Shaping a Nanobody Against the FDX-ACB Domain of a Phenylalanine-tRNA Ligase

The target is the FDX-ACB domain from the beta subunit of Syntrophus aciditrophicus phenylalanine-tRNA ligase, the enzyme that attaches phenylalanine to its tRNA. The site combines beta strands with a neighboring helix, and the binder is a nanobody of 120 residues. Every structure and outcome described here is computed, and none comes from a measurement.

Target sequence: SRYPESSRDVAFVIDQDVEADGMLNIALNAREELLENVCIFDVYAGAGVPEGKKSLGLRFTYRSYSATLTDDEVSRVHSKIVQRIIDQTGARVR

Starting nanobody: QVQLQESGGGLVQAGGSLRLSCAASGSISSDNLMGWYRQAPGKQRELVAAINTEGDTIYANSVKGRFTISRDNAANTVYLQMNSLKPEDTAVYYCNVNTRPEEYRTDQYWGQGTQVTVSS

Co-folded model of the target and the binder:
Amino acid sequence: SRYPESSRDVAFVIDQDVEADGMLNIALNAREELLENVCIFDVYAGAGVPEGKKSLGLRFTYRSYSATLTDDEVSRVHSKIVQRIIDQTGARVR
Amino acid sequence: QVQLQESGGGLVQAGGSLRLSCAASGSISSDNLMGWYRQAPGKQRELVAAINTEGDTIYANSVKGRFTISRDNAANTVYLQMNSLKPEDTAVYYCNVNTRPEEYRTDQYWGQGTQVTVSS
């Protein structure tokens, strides 16, 4: 039978000129085998977000086709991907 | 449960226009994100555009200036006006809706896809 997926949601505060598809590609280009998909679940630029910035919610979906995922495995890979996004875009995690 | 019905795809010559629609029915939270992704054969699914209930939008760089996303909140329907179409826009376009039934939870729904083919 199919192994269950696990997902993580992260909201990033980024400059308005940072491109959303670029952020998705940074995650995918990490080439983590466990990362199945990343998409946007939320867009916000209202109260609580500094002027000149926007908030993007990204959903990261992790799956293994050979074993049941452990929390430790997902957390390790997820932390790497999030840090990659921060390093390359200057994003701040909310 | 939410169901999505896409429409508006088809065959068009380069430089032409198409308008995609996606109507969402069922239990949809008032705070939601609607949008479009596309996938060409042999490629990863990629973002095209998204719009929230307040009208905030994002666009992929490849479509900025040519595509416009809009929505009718009363009808829970999202539209994608696609102008100046190019052969590289050829793909299956998928409607995507993200609902927030609870503070810590989003539910995600995908349409079955509608084919857009741009001939040169």
């Amino acid at each position: 039978s199919r192994y269950p997926e696990s997902s993580r949601d992260v909201a990033f505060v980024i400059d308005q000129d940072v491109e959303a598809d670029g952020m998705l590609n940074i995650a995918l280009n990490a080439r983590e085998e466990l990362l199945e998909n990343v998409c946007i679940f939320d867009v916000y630029a209202g109260a609580g977000v500094p002027e000149g910035k926007k908030s993007l919610g990204l959903r990261f979906t992790y799956r293994s086709y050979s074993a049941t995922l452990t929390d430790d495995e997902v957390s390790r890979v997820h932390s790497k991907i999030v840090q990659r996004i921060i390093d390359q875009t200057g994003a701040r995690v909310r | 449960q939410v169901q999505l019905q896409e429409s508006g795809g088809g065959l068009v010559q380069a430089g032409g226009s198409l308008r995609l629609s996606c109507a969402a029915s069922g239990s949809i939270s008032s705070d939601n994100l609607m949008g479009w992704y596309r996938q060409a054969p042999g490629k990863q699914r990629e973002l095209v555009a998204a719009i929230n209930t307040e009208g905030d939008t994002i666009y992929a760089n490849s479509v900025k200036g040519r595509f416009t996303i809009s929505r009718d909140n009363a009808a829970n329907t999202v539209y994608l006006q696609m102008n100046s179409l190019k052969p590289e826009d050829t793909a299956v376009y998928y409607c995507n809706v993200n609902t927030r039934p609870e503070e810590y939870r989003t539910d995600q729904y995908w349409g079955q896809g509608t084919q857009v083919t741009v001939s040169s």

Numbering runs sequentially along each chain and follows no antibody scheme. The site includes the target's strand residues C39 to V43 and R59, and its helix residues A20, D21 and L24. The nanobody meets them with its framework and its three variable loops, CDR1 to CDR3. Each variant makes one swap in the baseline, the best nanobody so far.

1. L33H, in CDR1, ranks far worse than the starting design. The leucine lies against target I40, F41, D42 and V43, whereas the histidine variant has no reliable modelled pose. A polar ring probably suits this largely hydrophobic stretch poorly.

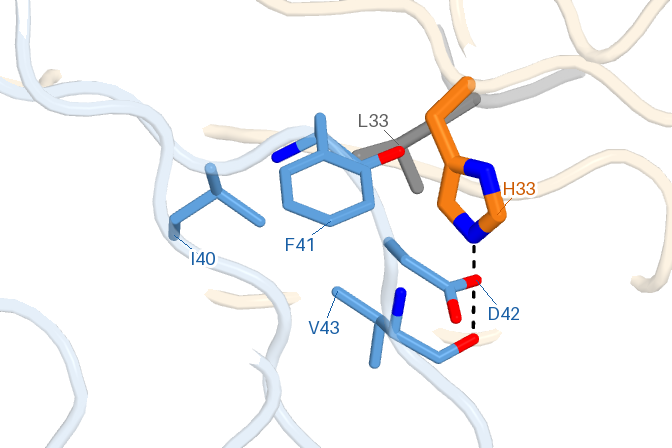
L33H beside target I40, F41, D42 and V43, with the old side chain gray, the new one orange and target residues blue. The close-ups each come from a single predicted structure, whose polar contacts are dashed; the description keeps to bonds found in a majority of the models.

2. T99I, in CDR3, leaves predicted affinity essentially unchanged. Neither threonine nor isoleucine keeps a consistent contact with the target, so the added hydrophobic surface apparently has nothing to rest on. The baseline retains T99.

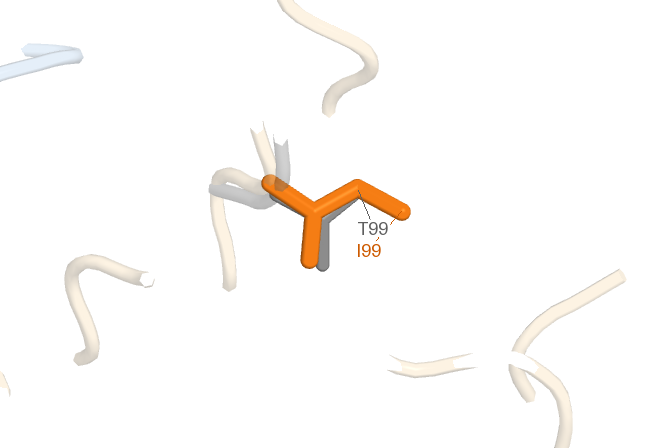
T99I, with no target residue near enough to be drawn.

3. L33P, in CDR1, is predicted to diminish binding greatly. Proline still touches target F41 and D42 but gives up I40 and V43, and the salt bridge from binder R100 to target D42 disappears. Although nonpolar, proline reaches less far, restricts the backbone and lacks an amide hydrogen, any of which could unsettle this region.

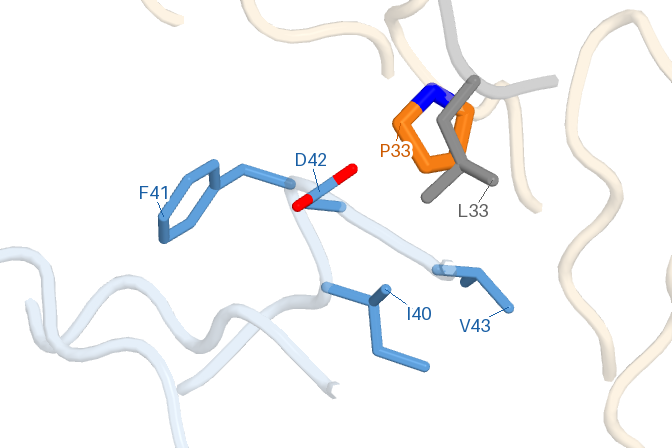
L33P with target I40, F41, D42 and V43.

4. D107F, in CDR3, ranks level with the baseline and is not kept. The aspartate only grazes target R59, and so does the phenylalanine. The negative charge thus seems to contribute little, despite the nearby arginine.

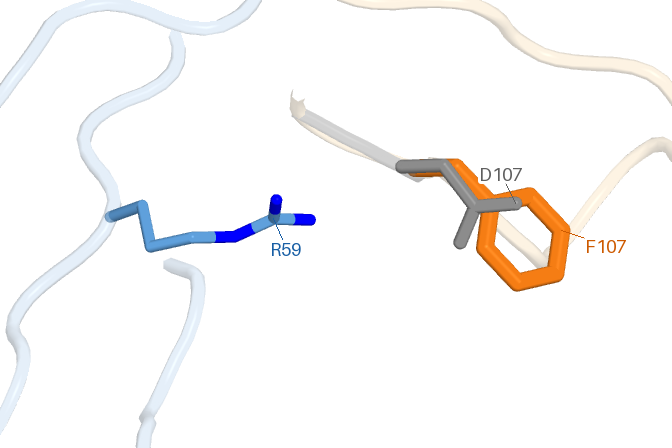
D107F next to target R59.

5. D107P, at the same position, is predicted to boost binding. Unlike aspartate, proline rests against target R59 and hydrogen-bonds to it through the backbone. Binder N98 and the backbone of T99 also gain hydrogen bonds to R59, while binder T106 loses its backbone bond to R59 and its contact with target F41. Since removing the charge with phenylalanine makes no difference, the likely benefit is a stiffer loop, shaped to present oxygen atoms to the arginine. This variant becomes the baseline.

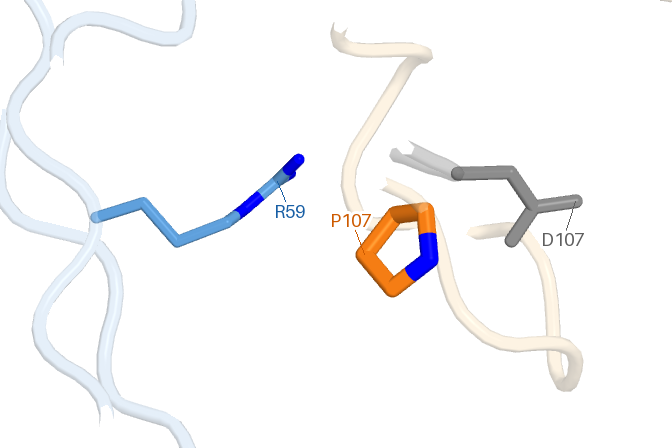
D107P next to target R59.

6. With N98L, in CDR3, predicted affinity decreases sharply. The asparagine touches target F41 and hydrogen-bonds to R59 and the backbone of I40. Leucine is similar in size, but its side chain cannot form such bonds, which may be why this variant cannot be placed on the target with confidence.

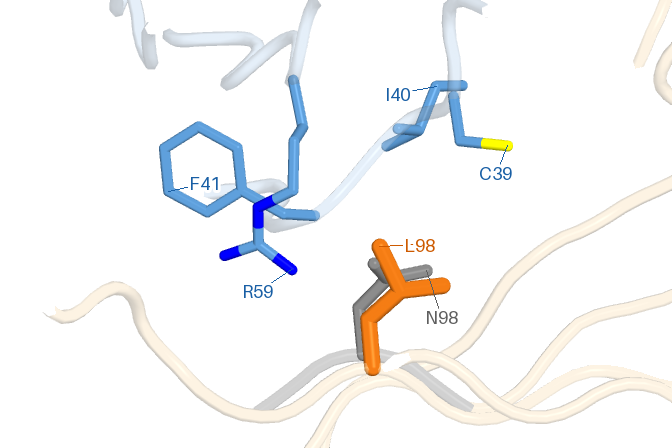
N98L among target C39, I40, F41 and R59.

7. With D56Y, in CDR2, predicted affinity increases. Where aspartate hardly reaches target V43, tyrosine lies against both V43 and A45, plausibly covering their nonpolar surface with its ring. A salt bridge also appears between binder K64 and target E19 and may contribute. The baseline now carries D56Y and D107P.

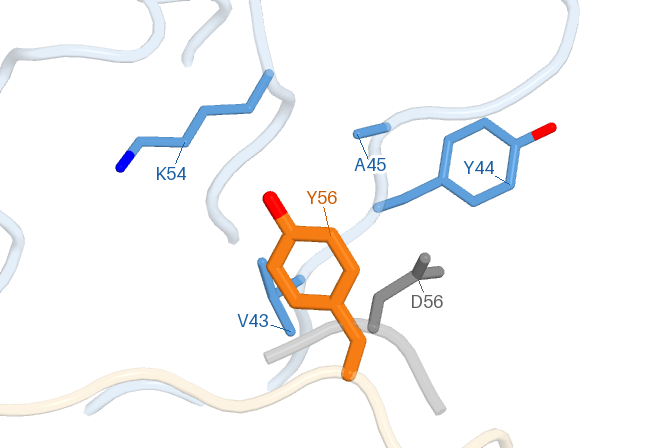
D56Y with target V43, Y44, A45 and K54.

8. I58A, in CDR2, makes no appreciable difference to the ranking. Isoleucine sits against target I40 and V43, while alanine merely brushes these and A20. New contacts elsewhere, including binder N52 with target D42 and binder Y56 with target Y44, may offset the loss. I58 stays in the baseline, though its bulk appears dispensable.

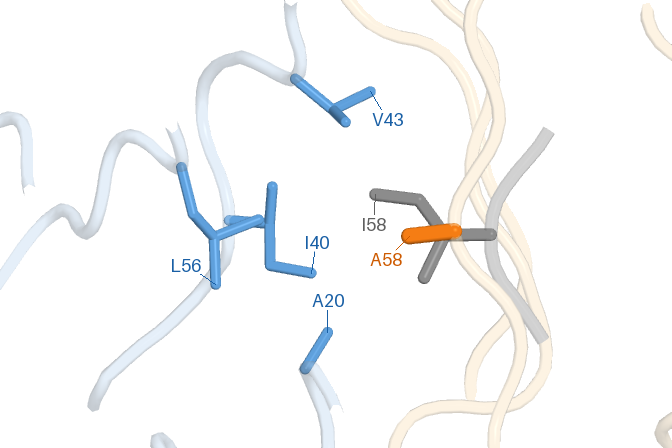
I58A with target A20, I40, V43 and L56.

9. N52Y, in CDR2, ranks far worse. The asparagine's hydrogen bond to the backbone of target V43 gives way to one from tyrosine to target D42. The nanobody shifts, and its framework residues L47 and A60 lose contact with target D21. The ring is probably too large for a place where a short side chain reaches the strand's backbone.

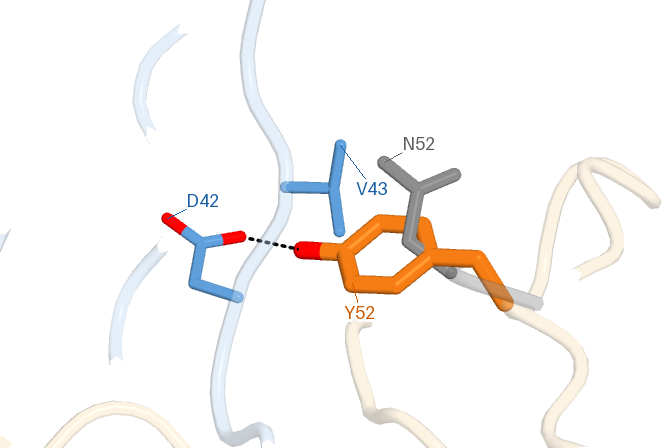
N52Y beside target D42 and V43.

10. I58F, in CDR2, is predicted to diminish binding substantially. Phenylalanine keeps contact with target V43, leaves I40 and reaches A20, K54 and L56. Meanwhile target D21 loses its contact with binder L47 and its hydrogen bond to the backbone of binder N61, and ends up near the like charge of binder E46. The ring seems to gain its new neighbors at the expense of the framework's fit on the helix.

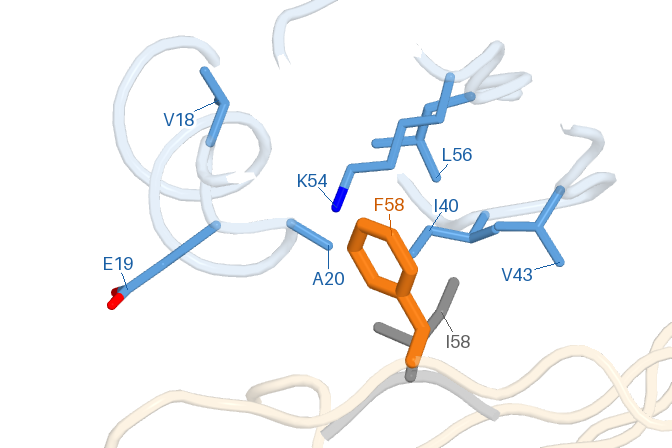
I58F among target V18, E19, A20, I40, V43, K54 and L56.

11. L33P, now made alongside Y56 and P107, ranks worse than the baseline. Leucine here touches target I40 and F41, and proline retains only F41. Binder N98 also loses its hydrogen bond to target R59. New bonds from binder Q108 to target N37 and T61 evidently do not compensate, so proline is disfavored in both backgrounds.

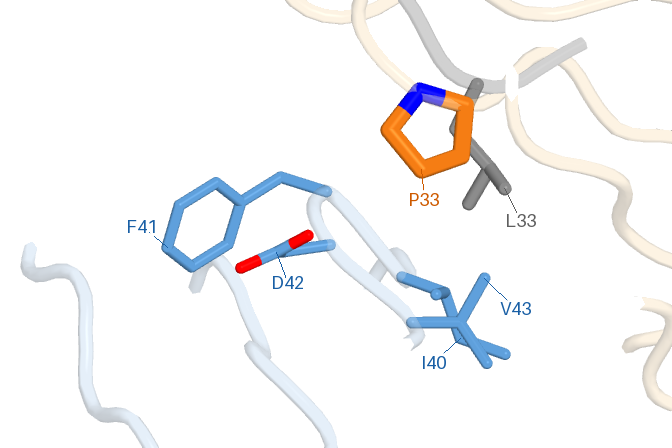
L33P with target I40, F41, D42 and V43.

12. N96K, at the base of CDR3, brings a large decrease in predicted affinity. Asparagine scarcely meets target C39 and I40, whereas lysine leans on C39 and hydrogen-bonds to the I40 backbone. However, binder N98 loses its own bond to that backbone, and binder Q44 and I58 part from target L28 and V43, respectively. Burying a long, charged side chain may cost more than its new contacts return.

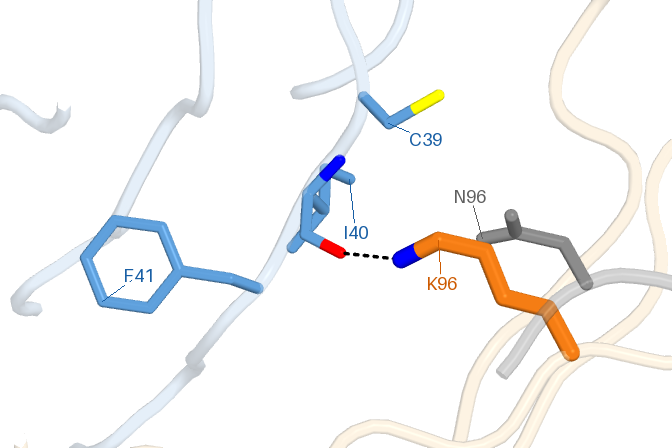
N96K beside target C39, I40 and F41.

13. N98Y, in CDR3, ranks much worse. Tyrosine presses against target I40, F41 and R59 but makes none of the asparagine's hydrogen bonds. The backbone bonds from binder T99 and P107 to R59 vanish as well. Together with N98L, this suggests that the network around the arginine needs a small polar residue at position 98.

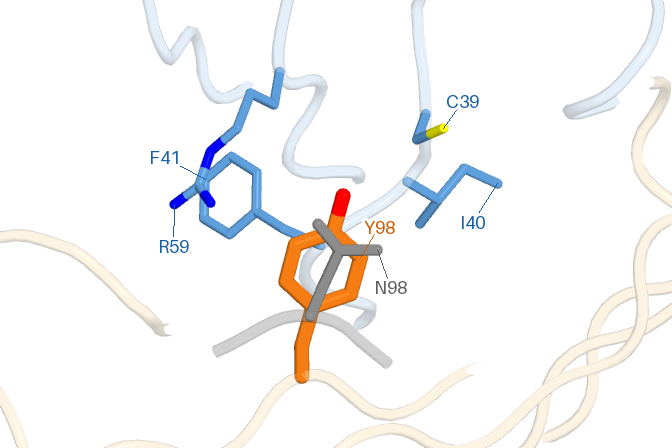
N98Y among target C39, I40, F41 and R59.

14. With I58Q, in CDR2, predicted affinity decreases. Glutamine keeps target V43, trades I40 for A20, K54 and L56, and hydrogen-bonds to K54. That bond may not repay the cost of stripping water from an amide in mostly nonpolar surroundings. Since alanine is tolerated and phenylalanine is not, extra length may also be a liability.

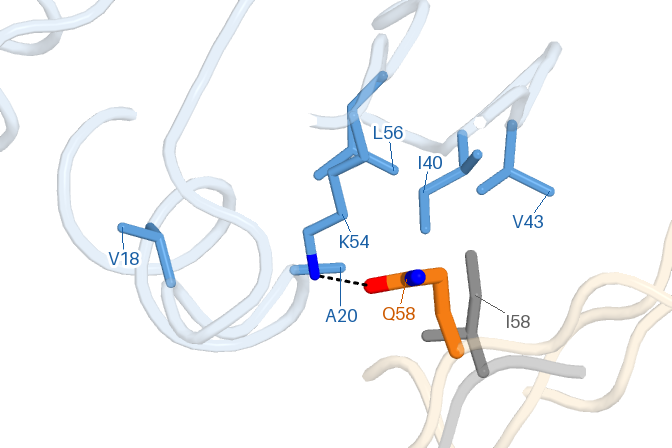
I58Q among target V18, A20, I40, V43, K54 and L56.

15. L33R, in CDR1, is predicted to diminish binding severely. Leucine rests on target I40 and F41, but with arginine no trustworthy pose emerges. Although target D42 offers an opposite charge nearby, a long, charged side chain is probably a poor cover for these hydrophobic residues.

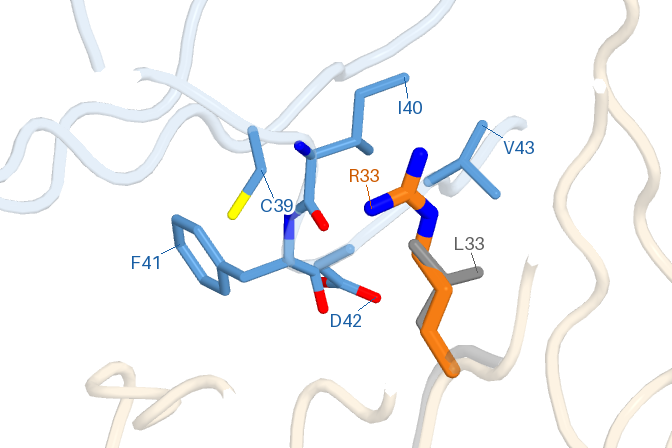
L33R laid onto the earlier design's pose, with target C39, I40, F41, D42 and V43.

16. L33K ranks far worse than the baseline. Its placement on the target is too uncertain for any contacts to be compared with those of leucine at target I40 and F41. The agreement with arginine strengthens the inference that a long cationic residue is unsuitable here.

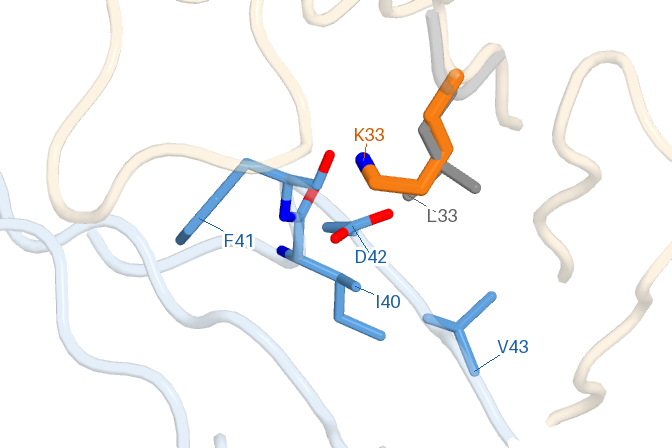
L33K laid onto the earlier design's pose, with target I40, F41, D42 and V43.

17. L33V is predicted to boost binding. Valine preserves the contacts with target I40 and F41 and adds D42. Binder W110 now meets target C39, and binder N98 exchanges its hydrogen bond to the target's I40 backbone for packing against that residue. A shorter, beta-branched side chain may let the surfaces settle closer while keeping the patch nonpolar. V33 joins the baseline.

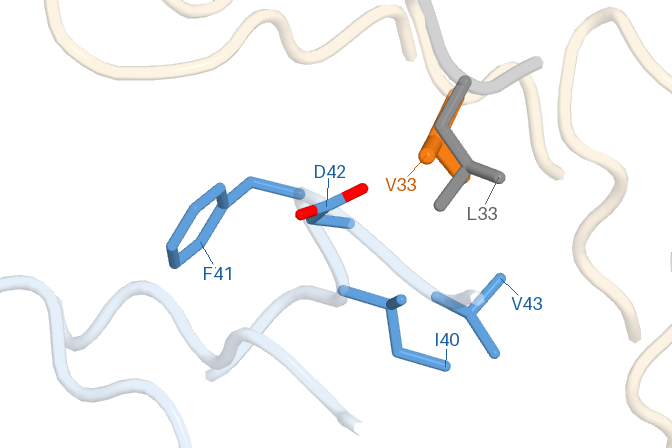
L33V with target I40, F41, D42 and V43.

18. With V33S, predicted affinity decreases steeply. Serine holds on to target F41 but loses I40 and D42. Farther away, binder I58 leaves target I40, and the salt bridge from binder K64 to target E19 breaks. Smallness alone is therefore unlikely to explain valine's advantage, and its hydrophobic branches appear to matter. The baseline keeps V33.

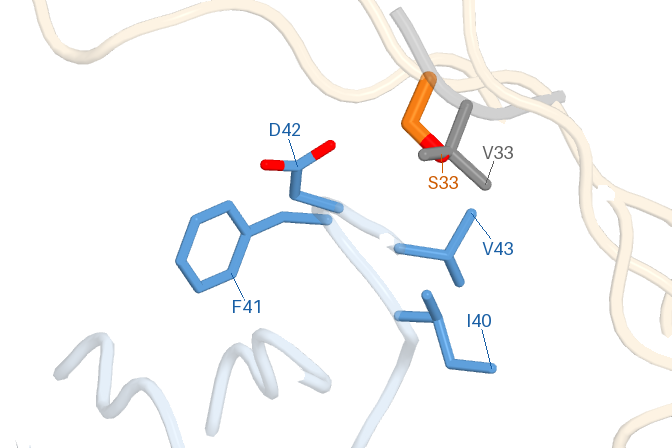
V33S with target I40, F41, D42 and V43.

The best design overall combines L33V, D56Y and D107P. It ranks far better than the starting nanobody, and its interface is predicted with confidence.

Final nanobody: QVQLQESGGGLVQAGGSLRLSCAASGSISSDNVMGWYRQAPGKQRELVAAINTEGYTIYANSVKGRFTISRDNAANTVYLQMNSLKPEDTAVYYCNVNTRPEEYRTPQYWGQGTQVTVSS

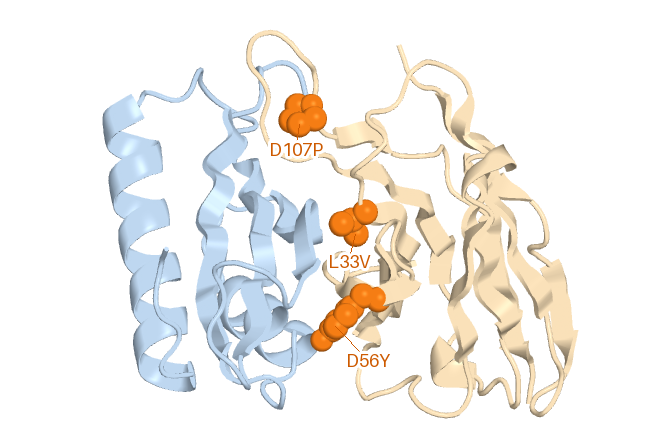
The final complex, with the target pale blue, the binder pale orange and the side chains that differ from the start as orange spheres.

Along the target strand from C39 to V43, the predictions favor close nonpolar contact supported by short polar side chains. Binder position 33 does best with a compact, branched hydrophobe, valine ahead of leucine, while tyrosine at 56 covers target V43 and asparagine at 52 bonds to its backbone. Around target R59, they favor asparagine at 98 and proline at 107, with the CDR3 backbone supplying further hydrogen bonds. The modelled interface also draws on framework residues that no variant tests: Y37 and W110 at target C39, L47, A60 and N61 at the helix, and K64 at target E19.

The predictions disfavor polar, charged or proline residues at 33, tyrosine at 52, lysine at 96, and leucine or tyrosine at 98. Position 58 accepts isoleucine or alanine but fares worse with the longer glutamine or phenylalanine. A new contact is best judged together with what it displaces, particularly the bonds around target R59 and the framework's fit against target D21.